A phenylalanine, the first of two separated by a single glycine, stood out on a strand near the C-terminus of the target, a HesB/YadR/YfhF-family protein.

The target sequence was: MLTMTDNAVLVIRDLANQQDVAEDGGVRIAADADAGSLTVELVPEPEQGDHVVDNQGARIFLDPDAAELLGDASVDATVDDEGIIQFGFTEQQ

The starting design, a minibinder of 90 residues, was: HETRKERIERKLAELNRLLAGQELPPPKDGVHHYLVSASAEEDENGIVTIKKTYRNASLVPAKTEEERAARRRRLELLFEIFAIAREPPQ

This is the structural model for those sequences.
Amino acid sequence: MLTMTDNAVLVIRDLANQQDVAEDGGVRIAADADAGSLTVELVPEPEQGDHVVDNQGARIFLDPDAAELLGDASVDATVDDEGIIQFGFTEQQ
Amino acid sequence: HETRKERIERKLAELNRLLAGQELPPPKDGVHHYLVSASAEEDENGIVTIKKTYRNASLVPAKTEEERAARRRRLELLFEIFAIAREPPQ
Repeated sequence: MLTMTDNAVLVIRDLANQQDVAEDGGVRIAADADAGSLTVELVPEPEQGDHVVDNQGARIFLDPDAAELLGDASVDATVDDEGIIQFGFTEQQ
Repeated sequence: HETRKERIERKLAELNRLLAGQELPPPKDGVHHYLVSASAEEDENGIVTIKKTYRNASLVPAKTEEERAARRRRLELLFEIFAIAREPPQ
């Protein structure tokens, strides 16, 4: 099961609060053919069939493809001095 | 044989070349974040972290088959990179 670091919890909660996302909302990670990558989007609720990860009120929703891709990875998040969010996914050998 | 790290780095180099050709217009709604670069770090225990940098932007729909193919290739590369990272030790 995907996990979140303490930093990821803080960043995701702050992002949801800043954008006034509904109480059940969170960050949705999806495989997006139009973007050609995984995309990250704030959403007010999960889509049907999403995997849900909740850590201390920070929620990540994963579409089935993203859930398969990320597996048991650990998610970390940081915000740099320019306000750019960087997500890290720890992979094991 | 090429190592896991070398295979991941080779695919990351291809991914970053495709991302460098991506043009992202200014954001309209502040919500969507799109990948703009990726790199790999490996710790002393062999645990791999894929660092991804996202930028807020509006999505531009692909208008040509060449662009659709490039976007499909970027997604394929992500799946290949994570699949290699998850291979059992040899």

That phenylalanine was target F87, in the strand stretch from G83 to T90. The site also included strand residues G36 to L42 and helical residues E68 to L70. All structures and binding outcomes described here were computed, and none was tested at the bench. Each round made one or more replacements in the working design, the best binder up to that point. At first this was the starting design, which could not be placed on the target with confidence.

In round 1, R4->K left predicted binding unchanged. The replacement exchanged one positive side chain for another in the binder's first helix. Neither version had a reliable pose to interpret, and R4 was retained.

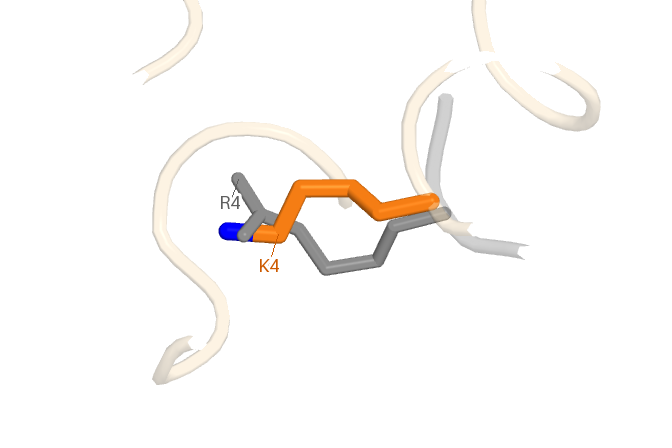
R4->K is shown with the old binder laid onto the new pose, the old side chain gray and the new one orange; target residues, blue in these close-ups, are too distant to appear here. These views use one predicted model apiece and draw its polar contacts as dashes; the discussion ignores those that don't recur across predictions.

Round 2, R86->V, was predicted to be harmful. It put a short, branched side chain in place of a long, charged one in the binder's second helix. With the pose still uncertain, no contact could explain the decline, and the working design stayed as it was.

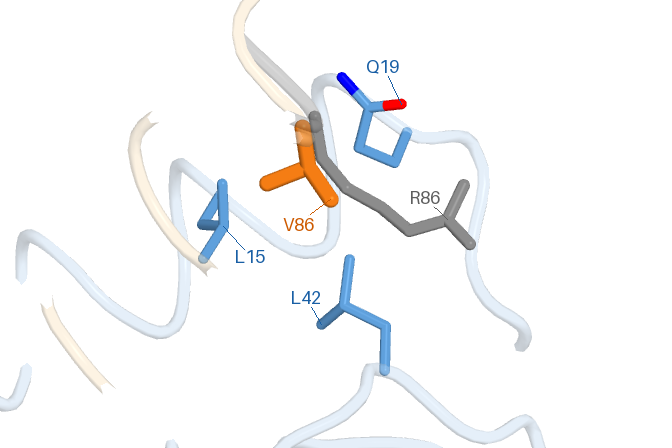
R86->V is shown near target L15, Q19 and L42, with the old binder laid onto the new pose.

In round 3, V31->L/T53->S/F79->R/F82->I was expected to give a far stronger binder. A confident pose now appeared. Binder L31, in a loop, rested against target Q19 and L42 and formed a backbone hydrogen bond with L42. On the binder's second strand, S53 hydrogen-bonded to target Q86, while R79 and I82 in the second helix both lay against target L69.

Leucine's longer reach may have helped, as may the removal of two bulky rings from the helix, but no single replacement could be credited. All four were carried into the new working design.

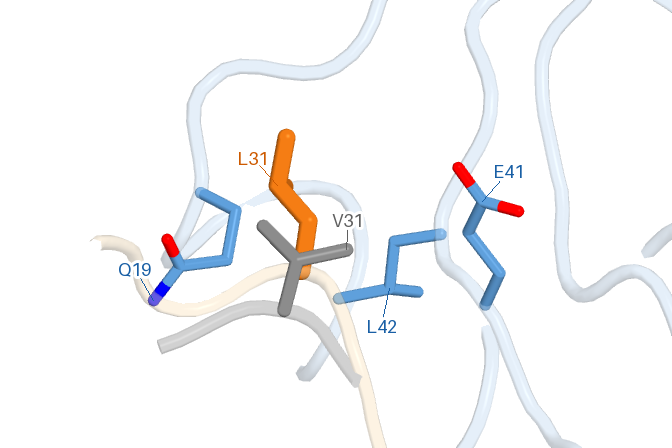
V31->L is shown with target Q19, E41 and L42.

Round 4 tried L31->R/L78->Q/R79->E/R86->V, and predicted binding was greatly reduced. The first three positions kept their partners, and binder R31 even added a hydrogen bond to the backbone of target Q19. Binder R86 had bonded to the backbone of target E68, L69 and L70 and formed a salt bridge with E91, whereas valine only grazed E91. Binder R71 and R74 also lost contact with target G36. The cost could not be divided among the replacements, and none was kept.

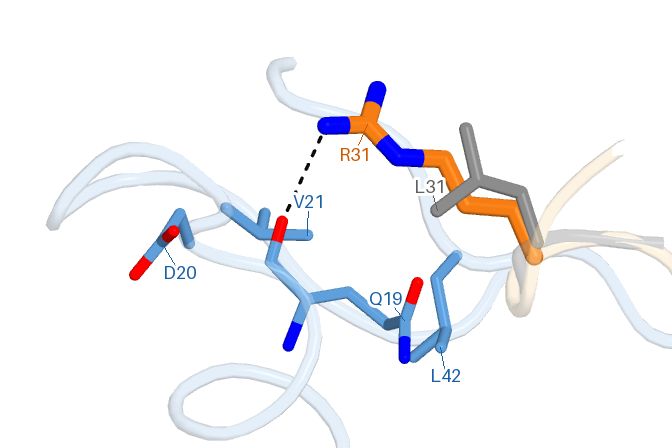
L31->R is shown with target Q19, D20, V21 and L42.

R74->M, in round 5, was predicted to be strongly deleterious. From the second helix, the arginine had donated hydrogen bonds to the backbone of target A35 and G36. Methionine made no lasting contact, and the binder adopted a different pose. Its side chain is long but cannot donate hydrogen bonds, which suggested that the polar tip of arginine helped locate the helix. R74 stayed.

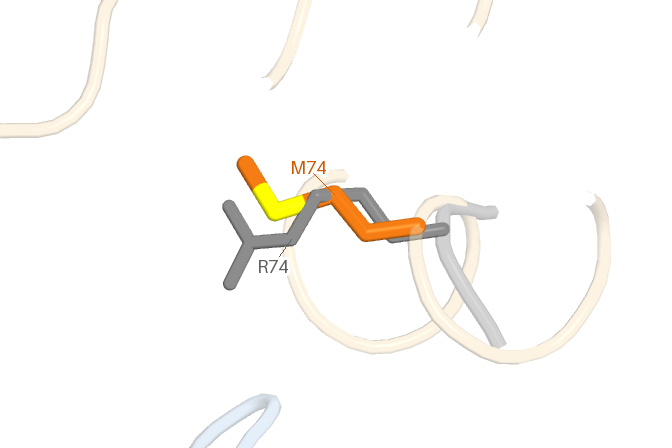
R74->M is shown with the old binder laid onto the new pose and no target residue near enough to draw.

In round 6, R86->H was far inferior by the score and was set aside. The bonds to the backbone of target E68 to L70 disappeared, along with the salt bridge to E91, and the pose changed. Histidine is shorter, more rigid and usually uncharged, and it apparently offered no substitute contact at this end of the helix.

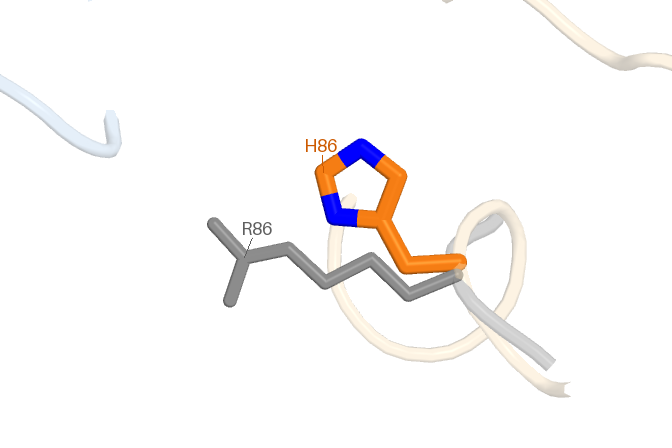
R86->H is shown with the old binder overlaid on the new pose and no target residue within drawing range.

Round 7, Y54->Q/R74->T/L75->S/L78->M, was expected to give a much weaker binder. In the working design, Y54 on the second strand lay against target L38, T39, V40 and F87, hydrogen-bonded to the backbone of L38, and paired its own backbone with I85. Binder L75 and L78 both touched target S37. The variant had no reliable pose and was dropped. Losing R74 might have been enough, given round 5, so the separate costs of the other replacements remained unknown.

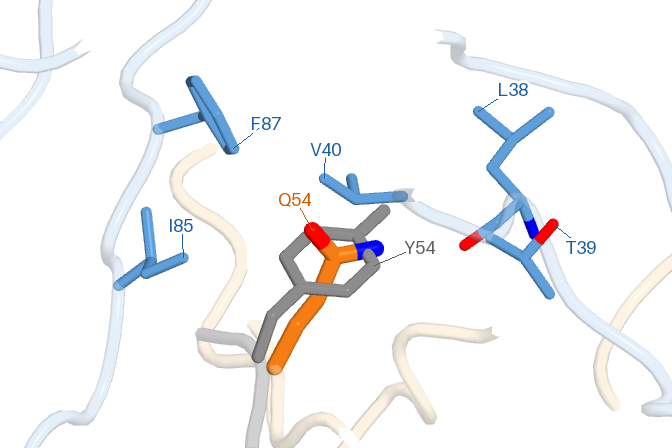
Y54->Q is shown with target L38, T39, V40, I85 and F87, the variant laid onto the earlier design's pose.

With L35->F/I50->L/Y54->F/R79->V in round 8, predicted binding was sharply reduced. Binder F35, on the first strand, reached target G36 as well as S37, but position 50 lost its backbone bond to target F89. The ring at binder position 54 left target T39, V40 and F87 to sit against L38, L70 and F89, and its backbone no longer paired with I85. Binder V79 only brushed target E68 and L69. Disturbed strand pairing was a plausible cause, though it could not be traced to one replacement. The working design stood.

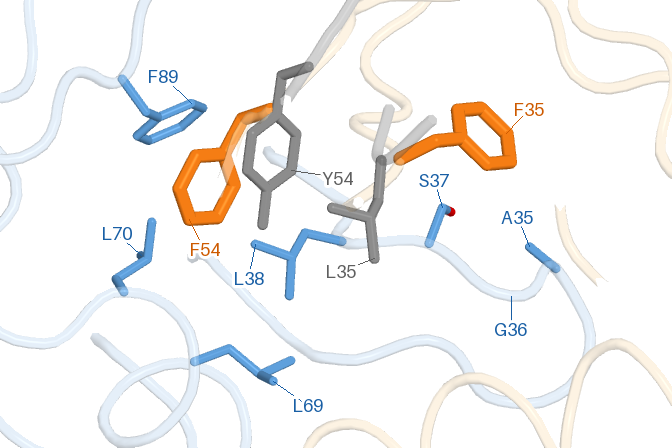
Y54->F and L35->F are shown with target G36, S37, L38, L70 and F89 among their neighbours, the old binder laid onto the new pose.

Round 9, H32->N/V48->A/K51->Q/K52->H, was predicted to be deleterious. Binder position 32 lost its packing against target E41, and position 51 moved from target Q86 to T90. The backbone partners moved too: binder position 48 went from target E91 to Q93, position 52 from F87 to F89, and L31 from L42 to V40.

Side chains alternate between the faces of a strand, so a slip of two residues can preserve backbone pairing while changing the neighbours of each side chain. The new alignment seemed to fit less well, and it was not adopted.

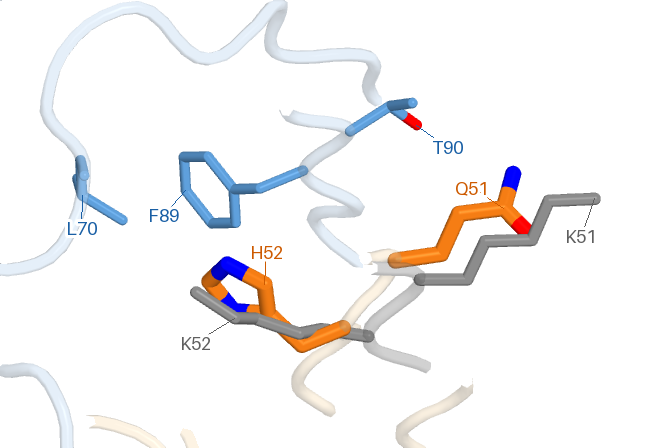
K52->H and K51->Q are shown with target L70, F89 and T90, the old binder laid onto the new pose.

In round 10, R55->H was predicted to be very harmful. This second-strand arginine had leaned on target I84, while histidine found no stable partner. The pose shifted, and despite some new contacts, binder L31 lost its backbone bond to target L42, and binder H33 and L35 left target I85 and S37. Arginine's long, flexible stem probably suited the hydrophobic isoleucine better than a short polar ring did. R55 was kept.

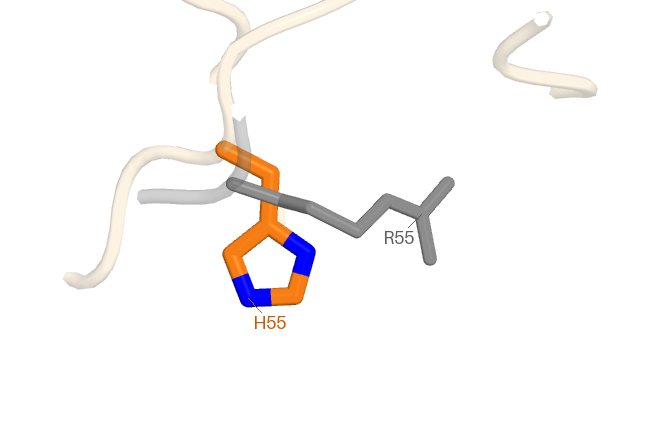
R55->H is shown with the old binder laid onto the new pose and no target residue close enough to appear.

Round 11, R86->I, was predicted to be neutral. Isoleucine gave up the salt bridge and the hydrogen bonds to the target backbone but still packed against target E91. Those polar bonds therefore looked dispensable, and the histidine result may have reflected the loss of steady contact altogether. With no gain on offer, the working design retained R86.

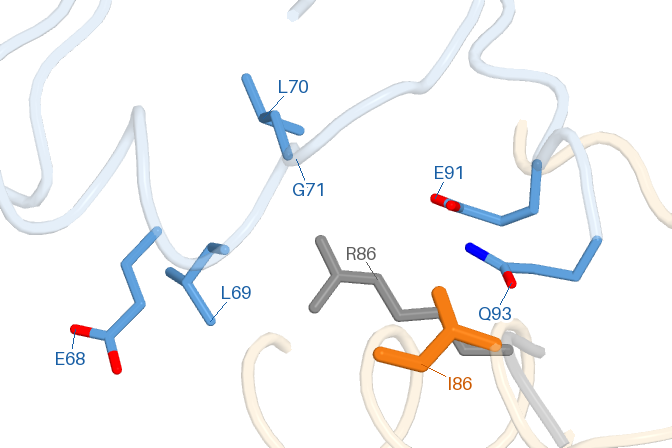
R86->I is shown with target E68, L69, L70, G71, E91 and Q93.

In round 12, K52->L improved predicted binding. Like lysine, leucine paired its backbone with target F87 and packed against F89. The likely difference was chemical, since leucine can sit beside aromatic rings without bringing a charge into hydrophobic surroundings. Elsewhere, binder L75 gained a backbone bond to target G36 and binder L78 reached target L38, while a few contacts lapsed, including the bond from binder R74 to target G36. L52 joined the working design.

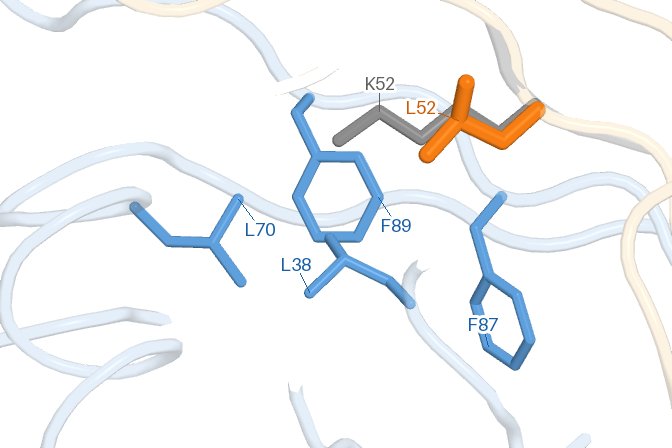
K52->L is shown with target L38, L70, F87 and F89.

Round 13, G30->H/K51->G/Y54->D/L59->N, was greatly inferior by the score. Binder H30 gained packing against target Q19, but G51 lost target Q86, and N59 scarcely reached target A35. Binder D54 kept the backbone bond to target I85 and the contact with V40, while losing L38, T39 and F87. A carboxylate would be expected to suit this largely hydrophobic patch poorly, and glycine tends to destabilize strands. Either could have contributed, and the set was discarded.

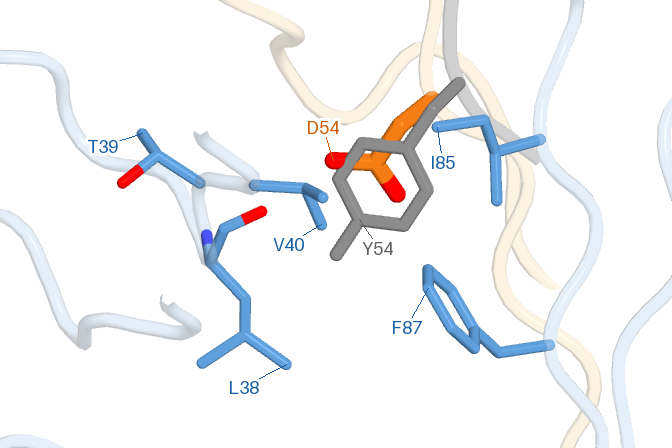
Y54->D is shown with target L38, T39, V40, I85 and F87.

L31->Y/L35->R/L52->F/R86->A, in round 14, was expected to give a far weaker binder. Three binder leucines that had touched the target, at Q19 and L42, at S37 and at F89, were all enlarged, while R86 was cut back to alanine. Crowding was possible, but the variant could not be placed reliably, so contacts could not settle the cause. Nothing was carried forward.

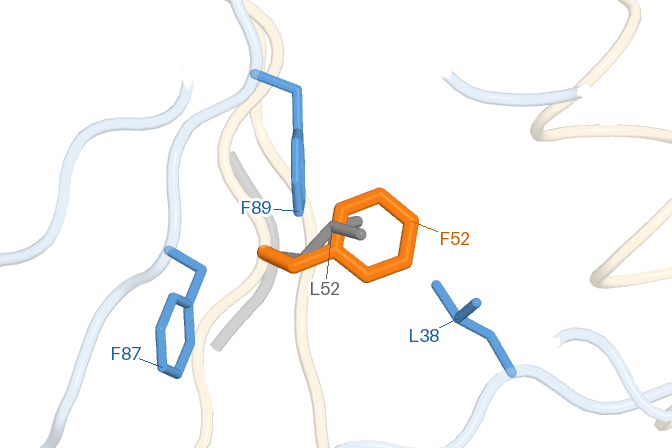
L52->F is shown with target L38, F87 and F89.

In round 15, R79->N was predicted to be harmless. Asparagine rested against target L69 just as arginine had, suggesting that this contact needed neither a positive charge nor a long side chain. The working design kept R79.

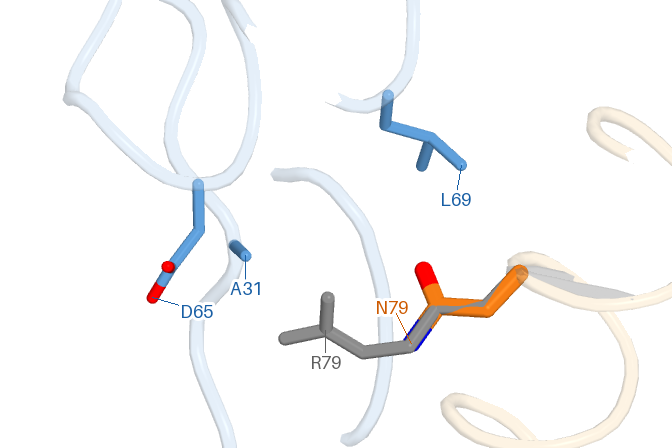
R79->N is shown with target A31, D65 and L69.

Round 16, L78->E, left predicted binding about the same. Glutamate preserved the packing against target S37 and L38 and added a hydrogen bond to the L38 backbone. The cost of drawing a charged group partly out of water may have offset that bond. L78 remained.

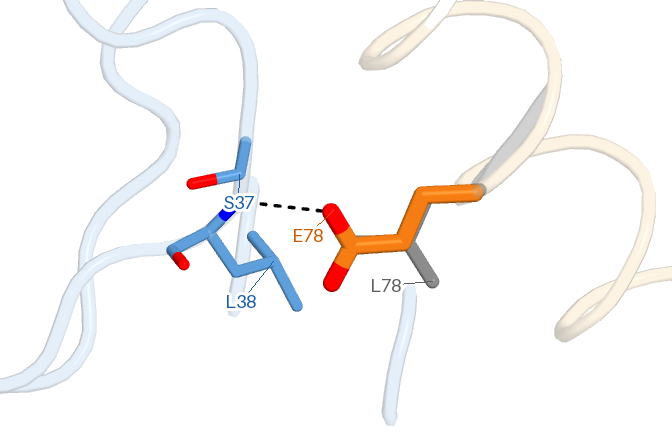
L78->E is shown with target S37 and L38.

S53->W, in round 17, was predicted to be neutral. Serine's hydrogen bond to target Q86 gave way to packing against target I84 and Q86. The position evidently had room for a large ring, and one kind of contact seemed to compensate for the other. S53 was retained.

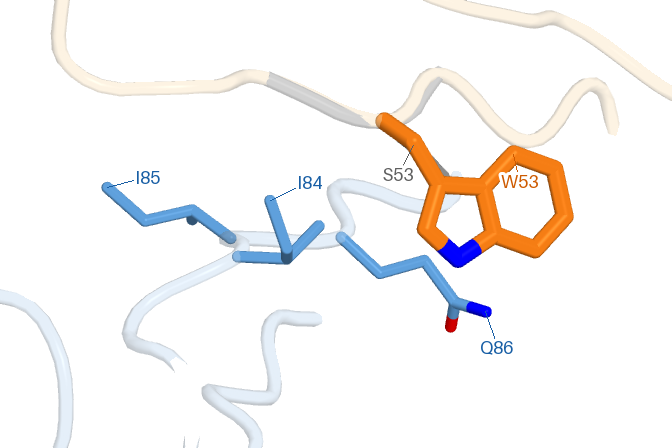
S53->W is shown with target I84, I85 and Q86.

In round 18, Y54->F left predicted binding unchanged, and Y54 stayed. Phenylalanine lost the hydrogen bond to the backbone of target L38 but kept the packing against L38, T39, V40 and F87 and the backbone bond to I85. The ring thus appeared to matter more than the hydroxyl. This also suggested that the loss in round 8 involved the accompanying replacements, although that round preceded the change to L52.

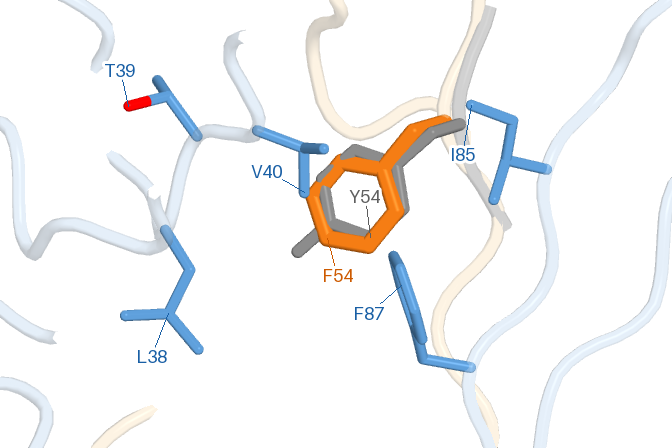
Y54->F is shown with target L38, T39, V40, I85 and F87.

The best design overall was the one from round 12, carrying V31->L/K52->L/T53->S/F79->R/F82->I. It had a confidently predicted interface and was expected to be a far stronger binder than the start.

Its sequence was: HETRKERIERKLAELNRLLAGQELPPPKDGLHHYLVSASAEEDENGIVTIKLSYRNASLVPAKTEEERAARRRRLELLREIIAIAREPPQ

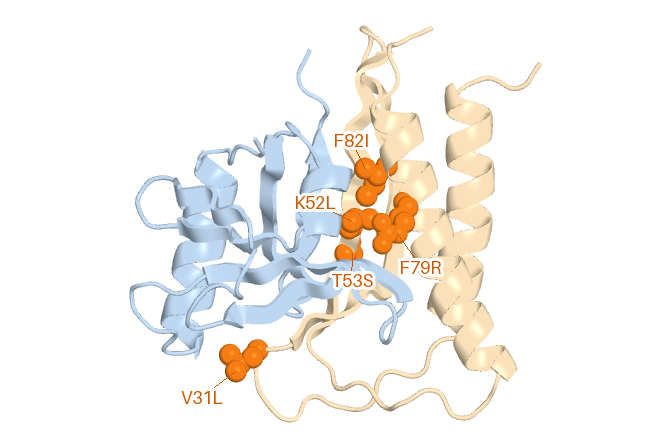
The whole final complex is shown with the target pale blue, the binder pale orange and the side chains that differ from the start as orange spheres.

The predictions favored a binder that paired its backbone with two target strands. Binder L31 and H33 bonded to target L42 and V40, while binder I50, L52 and Y54 bonded to target F89, F87 and I85. Around target F87 they favored hydrophobic side chains: leucine over lysine at binder position 52, and an aromatic ring, tyrosine or phenylalanine, at 54. Arginine was preferred at binder position 55, against target I84, and at 74, bonding to the target backbone at A35, although each was compared singly with only one alternative.

Binder L31 against target Q19 and L42, and binder I82 against target L69 and L70, belonged to the favored combination without being tested alone. Other binder positions were more forgiving, accepting serine or tryptophan at 53, leucine or glutamate at 78, arginine or asparagine at 79, and arginine or isoleucine at 86. The predictions disfavored histidine at 55 or 86, methionine at 74, and combinations that removed the ring at 54 or disturbed the alignment of the paired strands.